Substitutions in a nanobody against an archaeal DUF1922 protein

The target was a DUF1922 domain-containing protein from a Candidatus Bathyarchaeota archaeon. All structures and changes in binding described here came from computation, not from measurement.

Target sequence: MSFMVIQCIKCGKLFLCMKKQKTKRCPYCNALIHVYKARKIGEAETAREAKEIILKSKEAFFKRKQI

Starting nanobody: DVQLVESGGGLVQAGGSLRVSCAASGRTSSLLVSGWFRQAPGKEREFVAAIQLIVGLTYYADSVKGRFTISRDSAKNTVYLQMNSLKPEDTAVYYCAAGKRFRYRKPHLESEYDYWGQGTQVTVSS

Co-folded model of the target and the binder:
Amino acid sequence: MSFMVIQCIKCGKLFLCMKKQKTKRCPYCNALIHVYKARKIGEAETAREAKEIILKSKEAFFKRKQI
Amino acid sequence: DVQLVESGGGLVQAGGSLRVSCAASGRTSSLLVSGWFRQAPGKEREFVAAIQLIVGLTYYADSVKGRFTISRDSAKNTVYLQMNSLKPEDTAVYYCAAGKRFRYRKPHLESEYDYWGQGTQVTVSS
Repeated sequence: MSFMVIQCIKCGKLFLCMKKQKTKRCPYCNALIHVYKARKIGEAETAREAKEIILKSKEAFFKRKQI
Repeated sequence: DVQLVESGGGLVQAGGSLRVSCAASGRTSSLLVSGWFRQAPGKEREFVAAIQLIVGLTYYADSVKGRFTISRDSAKNTVYLQMNSLKPEDTAVYYCAAGKRFRYRKPHLESEYDYWGQGTQVTVSS
């Protein structure tokens, strides 16, 4: 079962979905997101790995703000 | 439909620094990952570094960690590899690559990349 990390087109936050999903409510702003329209960030085989992409993306963003 | 052009290669003394660049043109909006591979004479091409183009996640081969830094300028569709503390064993042709998919823990694999540049020579003398 494969997962994706996508970026919400309304609020810009990252969340995971299953690759087979056509829609998902953004857990942050509650917008109904049509997955094929969303910016894809990456793919993973498990939900845990998809969450790692999100976590590491936040860490990378935090490091850039330290300038 | 995506073209990659490397530049910035050359001759440098051991301990020195060099920055190589990879400019992408064409249909670049679909790209999610870009990376650097290198091939020394008589050796297999090996992974050096990669960057996820949207959120900036970076990956490095163990042999270059702490010495090389990959970065991007999205406005110019250009990826950079800053190489510091260069050693003679860093001598190689450096290839830029780019791909339309980013898969967790896979950016070291050549099969993850759809487009390749022609390479730029980096020579580190002792």

Residues are numbered sequentially along each chain, not by an antibody scheme. The starting design sat across a target strand and the neighboring helix. In its CDR1, Ser29 and Leu32 met target Arg39 and Lys40. In CDR2, Gln52, Ile54 and Val55 gathered around target Ile41, while Leu57 lay against the helix. In CDR3, Arg101 formed a salt bridge with target Glu43, and Phe102 and Tyr104 made backbone hydrogen bonds to the same residue.

1. The pair p.Phe102Tyr + p.Arg103Lys was predicted to be tolerated, without gain, and the starting design stayed. Tyr102 kept the backbone bond to target Glu43 and the packing against Gly42 and Ile53, so its hydroxyl appeared to add little. Lys103 only grazed Glu43, where arginine had rested more fully.

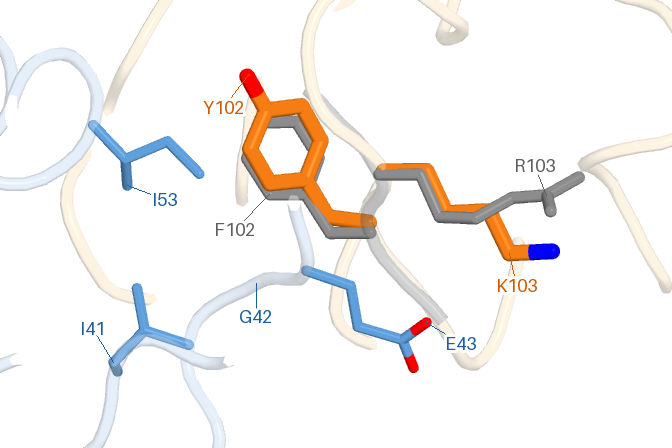
The substitutions p.Phe102Tyr + p.Arg103Lys near target Gly42, Glu43 and Ile53, with old side chains gray, new ones orange and target residues blue. These views use one predicted model apiece and draw its polar contacts as dashes; the discussion ignores those that don't recur across predictions.

2. For p.Leu32Gln + p.Ile54Tyr, the predicted effect was positive, and this became the best design so far. The partners were unchanged: Gln32 lay against target Lys40, and Tyr54 against Arg39 and Ile41. A broad ring may cover that surface better, and an amide may suit a lysine neighbor, but the two contributions could not be separated.

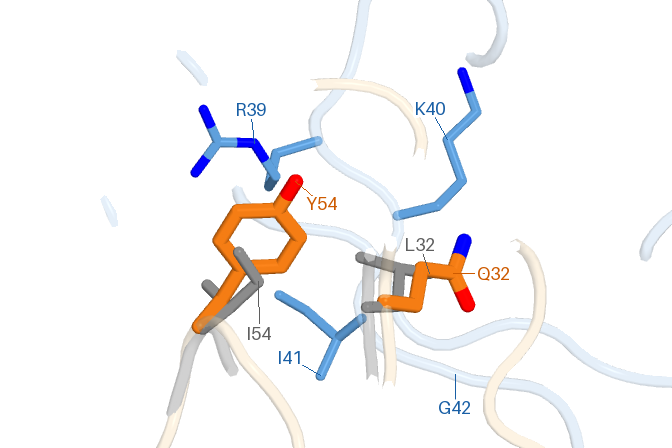
The substitutions p.Leu32Gln + p.Ile54Tyr beside target Arg39, Lys40 and Ile41.

3. The substitution p.Val55Asn was predicted to improve binding and was carried forward. Valine had touched target Ile41 and Ser57. Asparagine kept the backbone bond to Arg64, reached Phe61 and hydrogen-bonded to Ser57, which valine's side chain cannot do. Binder Tyr54 also gained target Leu14, Phe61 and a hydrogen bond to Gln7. These gains apparently outweighed a few losses, including the bond from binder Tyr104 to target Glu52.

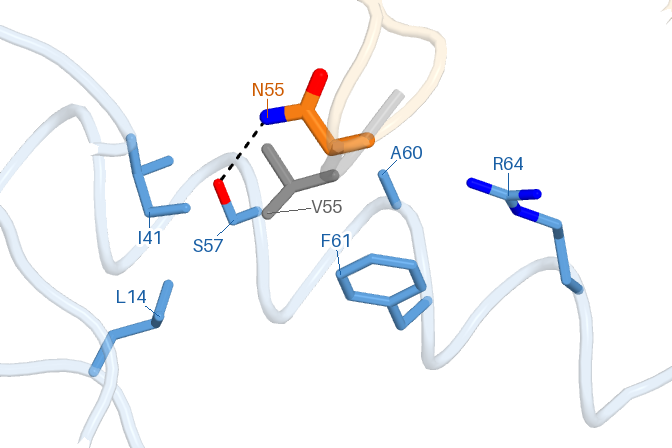
The substitution p.Val55Asn among target Ile41, Ser57, Phe61 and Arg64.

4. Combining p.Asn55Tyr + p.Tyr104Asn was computed to be highly unfavorable, and the candidate was dropped. Tyr55 lost the bonds to target Ser57 and Arg64 and took up Leu14 and Phe61, seemingly displacing binder Tyr54 from both. Asn104 retained only target Ile53, losing the backbone bond to Glu43 and the contacts with Ala44, Glu49 and Glu52. Either disruption could have been costly.

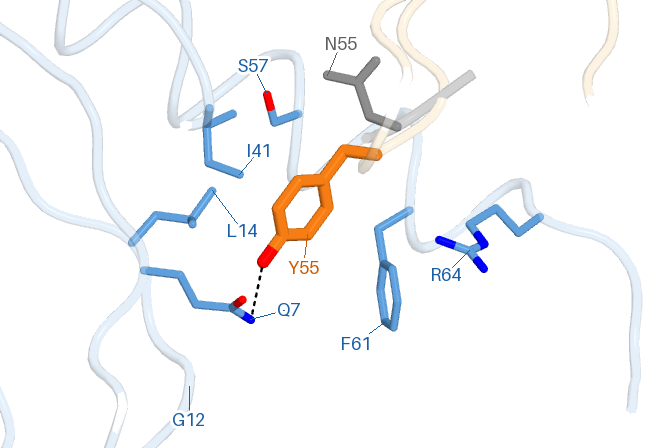
The substitution p.Asn55Tyr with target Gln7, Leu14, Ser57, Phe61 and Arg64.

5. With p.Arg101His, predicted binding was essentially unchanged, and arginine stayed. A hydrogen bond to target Glu43 replaced the salt bridge, while the close approach to the like-charged target Lys19 disappeared. The weaker attraction and the relieved repulsion may have canceled out.

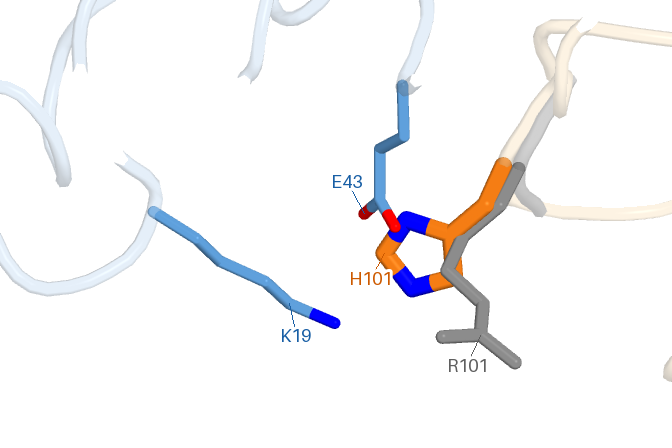
The substitution p.Arg101His with target Lys19 and Glu43.

6. The candidate p.Gln52Asn + p.Ser111Gly was predicted to be very damaging and was set aside. Asn52 still hydrogen-bonded to the backbone of target Ile41, and binder position 111 had no steady contact before or after. The contacts did not explain the loss, though glycine may have loosened CDR3.

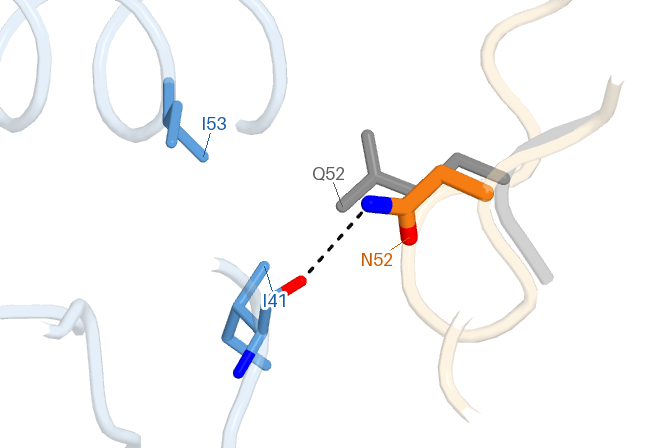
The substitution p.Gln52Asn near target Ile41 and Ile53.

7. For p.Gln52Asn + p.Leu57Ile, the predicted effect was negative, and neither was kept. Ile57 lay against target Lys56 and Ala60 as leucine had, and the bond from position 52 to Ile41 persisted. Again no lost contact accounted for the result, but suspicion fell on the shorter Asn52, shared with candidate 6.

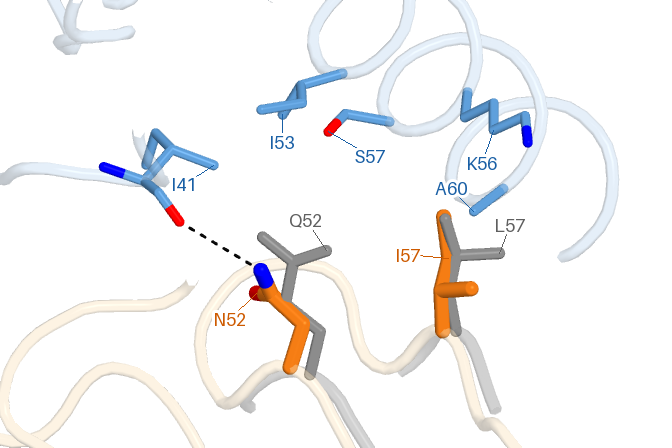
The substitutions p.Gln52Asn + p.Leu57Ile with target Ile41, Lys56 and Ala60.

8. Together, p.Tyr54Ser + p.Leu57Gly were predicted to impair binding severely and were rejected. The nanobody could no longer be placed reliably on the target. Tyr54 had covered target Leu14, Arg39, Ile41 and Phe61, and Leu57 had covered Lys56 and Ala60, so the pair probably removed too much of CDR2's nonpolar surface.

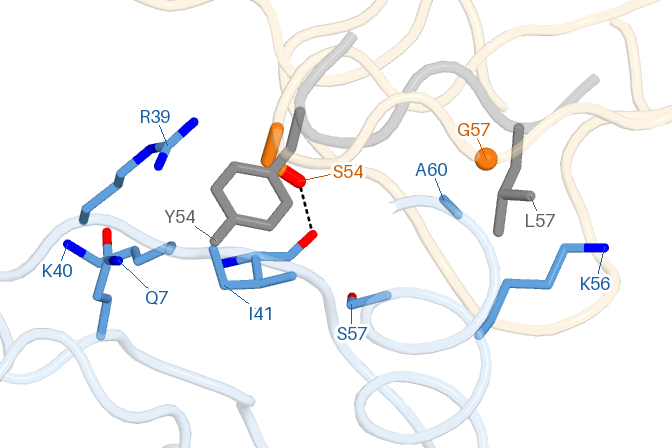
The substitutions p.Tyr54Ser + p.Leu57Gly with target Arg39, Ile41, Lys56 and Ala60.

9. On its own, p.Arg103Lys was computed to be neutral and was not adopted. Lysine rested against target Glu43, as arginine had, and also reached Met1. As in candidate 1, the two long, positive side chains seemed interchangeable beside this glutamate.

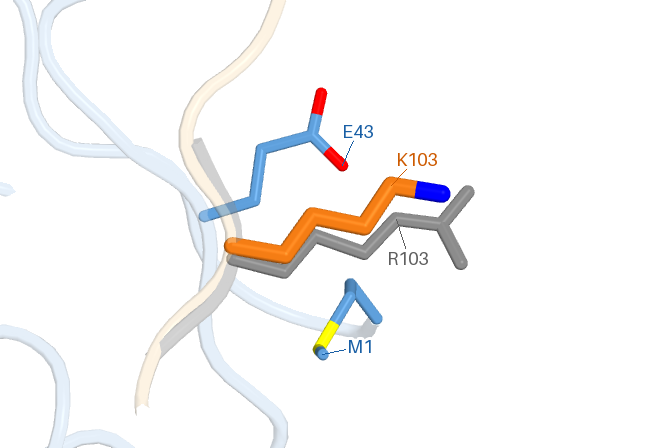
The substitution p.Arg103Lys with target Met1 and Glu43.

10. The predicted effect of p.Phe102Leu was strongly negative, so phenylalanine remained. It had lain over target Gly42 while its backbone bonded to Glu43; with leucine, no dependable binding mode emerged. Since tyrosine had been accepted, a flat aromatic ring may be needed to seat this part of CDR3 along the strand.

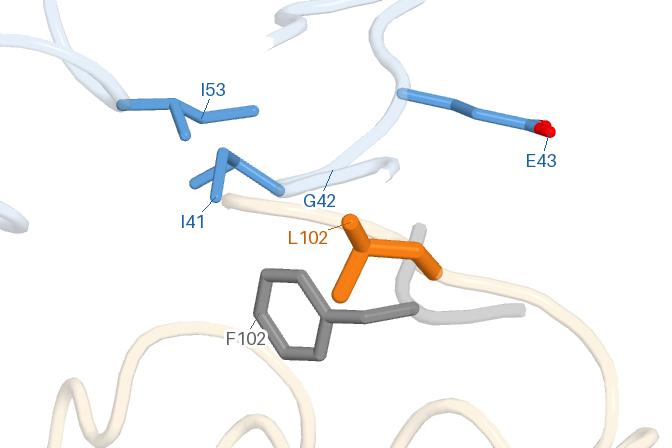
The substitution p.Phe102Leu near target Gly42, Glu43 and Ile53.

11. The pair p.Tyr54Phe + p.Leu57Ile was predicted to be tolerated, leaving the best design so far unchanged. Phe54 lost the hydrogen bond to target Gln7 but kept all the ring's packing, suggesting that the hydroxyl was dispensable. Ile57 again preserved leucine's contacts, which pointed further toward Asn52 as the problem in candidate 7.

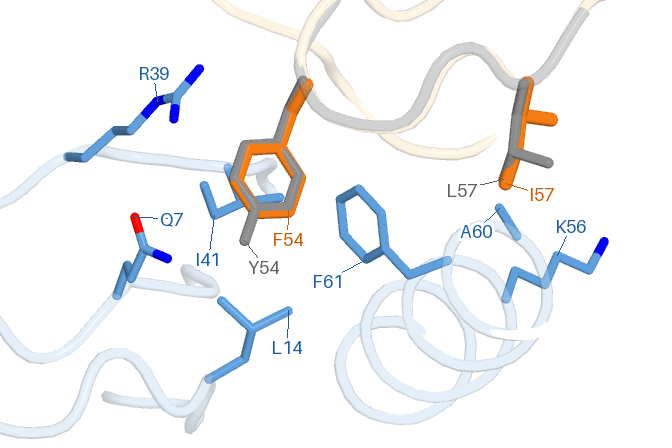
The substitutions p.Tyr54Phe + p.Leu57Ile with target Gln7, Leu14, Ile41, Lys56, Ala60 and Phe61.

12. The combination p.Tyr104Phe + p.Glu112Ser was predicted to be advantageous and became the best design so far. Phe104 kept the backbone bond to target Glu43 and the packing with Ala44, Glu49, Glu52 and Ile53, while position 112 remained without steady contact. Binder Gln32 and Arg101 settled against target Lys40, and Arg101 left the vicinity of Lys19. Binder Tyr54 lost its bond to Gln7, and Phe102 its contact with Gly42. Shedding an unpaired hydroxyl or a negative charge might have helped, but neither was tested alone.

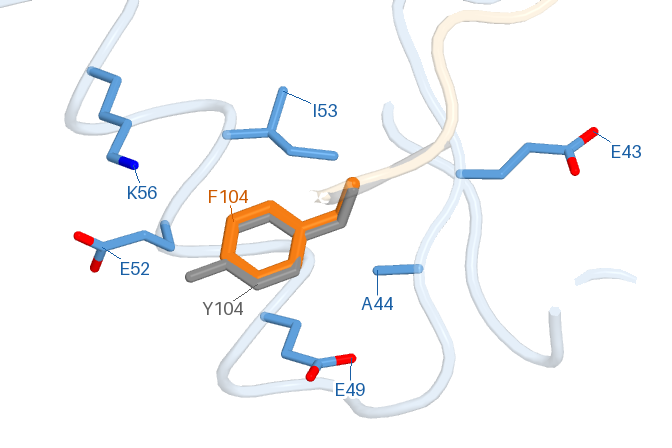
The substitution p.Tyr104Phe with target Glu43, Ala44, Glu49, Glu52 and Ile53.

13. For p.Gly56Ala + p.Arg103Lys, the predicted effect was negligible, and neither was retained. Alanine, like glycine, only brushed target Arg64, so there seemed to be room for a methyl group but little use for it. Lys103 sat somewhat more fully against target Glu43 than arginine had.

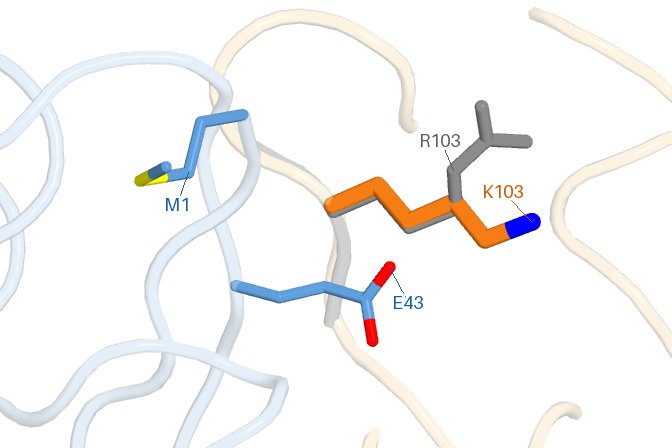
The substitution p.Arg103Lys beside target Met1 and Glu43.

14. The candidate p.Gln32Asp + p.Asn55Phe was computed to be very unfavorable and was discarded. Its placement was uncertain, although aspartate might have been expected to complement target Lys40. Phenylalanine cannot reproduce the side-chain bond from Asn55 to target Ser57 and may crowd binder Tyr54. This echoed candidate 4, but neither ring at 55 was tested alone.

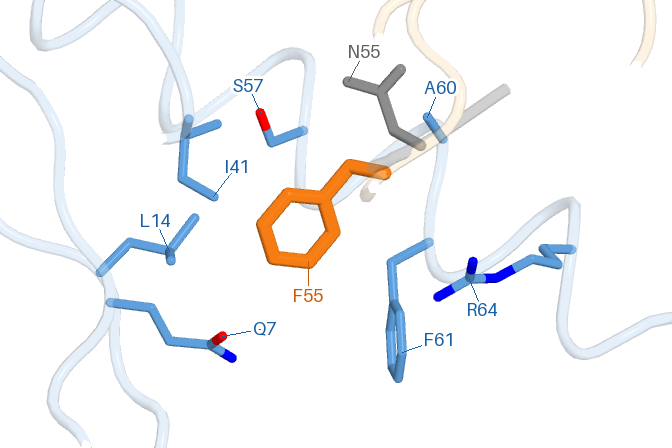
The substitution p.Asn55Phe among target Leu14, Ser57, Phe61 and Arg64.

15. The substitution p.Gln52Pro was predicted to be highly damaging, and glutamine stayed. By then Gln52 made only glancing contact with target Ile41 and Ile53, yet proline gave no credible complex. Proline restricts the backbone and lacks an amide hydrogen, so it may have distorted the base of CDR2.

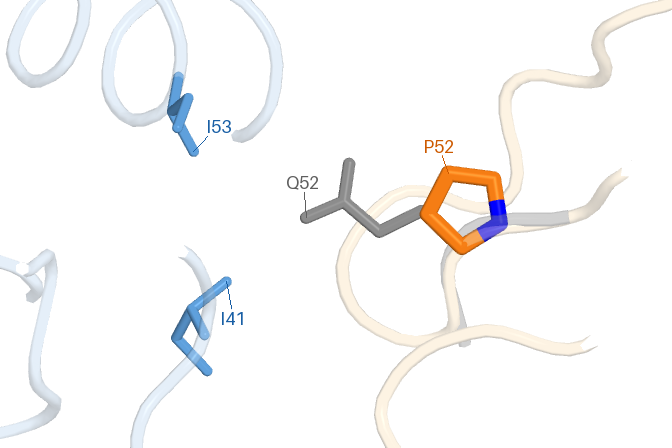
The substitution p.Gln52Pro near target Ile41 and Ile53.

16. Introducing p.Leu57Ser + p.Phe104Leu was predicted to impair binding greatly, and the pair was dropped. Ser57 of the binder left target Lys56 and Ala60, while Leu104 kept only Glu52 and Ile53 and lost the backbone bond to Glu43. Binder Asn55 also lost both its hydrogen bonds. New bonds from binder Gln52 to target Ser57 and from Phe102 to Ile41 suggested a shifted fit that did not compensate.

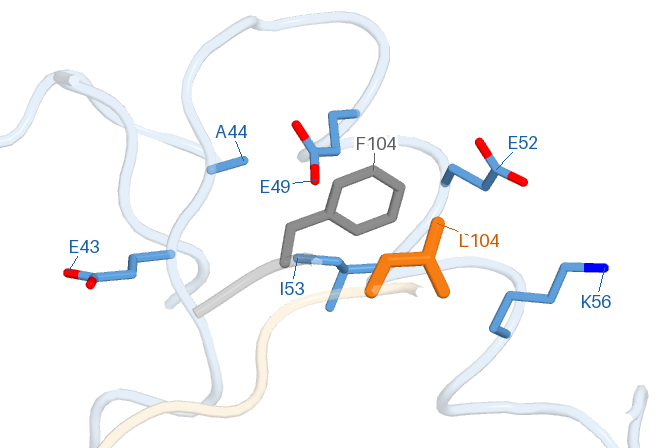
The substitution p.Phe104Leu with target Glu43, Ala44, Glu49, Glu52 and Ile53.

17. For p.Gln32Val + p.Tyr54Asn, the predicted effect was sharply negative, and both were rejected. No trustworthy arrangement of the complex was found. Valine may reach target Lys40 poorly, and asparagine probably could not span Leu14, Ile41 and Phe61 as the ring had. As in candidate 8, the loss of Tyr54 was a plausible cause but was not isolated.

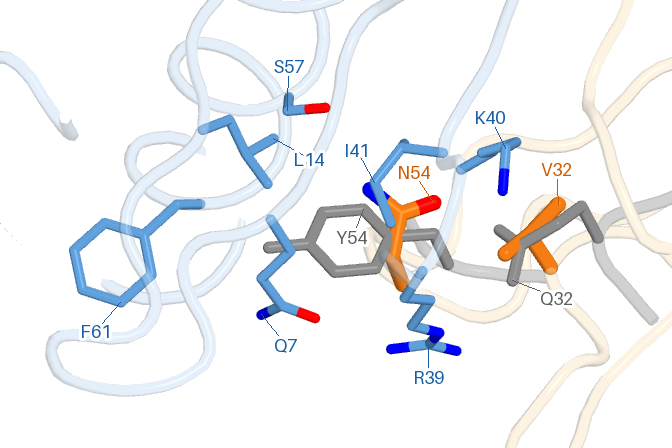
The substitutions p.Gln32Val + p.Tyr54Asn with target Leu14, Lys40, Ile41 and Phe61.

The best design overall was candidate 12, carrying p.Leu32Gln + p.Ile54Tyr + p.Val55Asn + p.Tyr104Phe + p.Glu112Ser. It was predicted to bind far better than the starting design, with a confidently modeled interface.

Final nanobody: DVQLVESGGGLVQAGGSLRVSCAASGRTSSLQVSGWFRQAPGKEREFVAAIQLYNGLTYYADSVKGRFTISRDSAKNTVYLQMNSLKPEDTAVYYCAAGKRFRFRKPHLESSYDYWGQGTQVTVSS

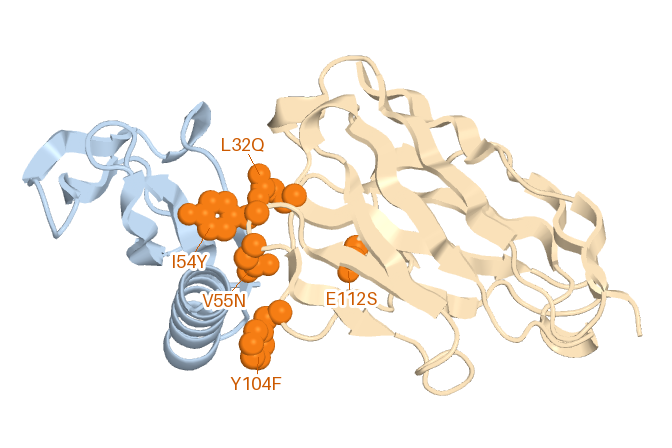
The whole final complex, with the target pale blue, the binder pale orange and side chains that differ from the start as orange spheres.

Against this target, the predictions favored aromatic rings at three binder positions: 54, over target Leu14, Ile41 and Phe61; 102, beside the strand at Glu43; and 104, against Ala44 and the helix around Ile53. Phenylalanine and tyrosine were both accepted at each. Backbone bonds from 102 and 104 to target Glu43 held CDR3 along the strand. Asparagine at 55, bonding to target Ser57, was the only gain traced to a single substitution. The predictions also favored keeping glutamine at 52, leucine or isoleucine at 57 against target Lys56 and Ala60, and glutamine at 32 beside Lys40. Positions 56, 101 and 103 allowed conservative changes.

The clearest things to avoid, each computed singly, were proline at 52 and leucine at 102. Paired substitutions also argued, less conclusively, against asparagine at 52, rings at 55, and smaller side chains at 54, 57 and 104.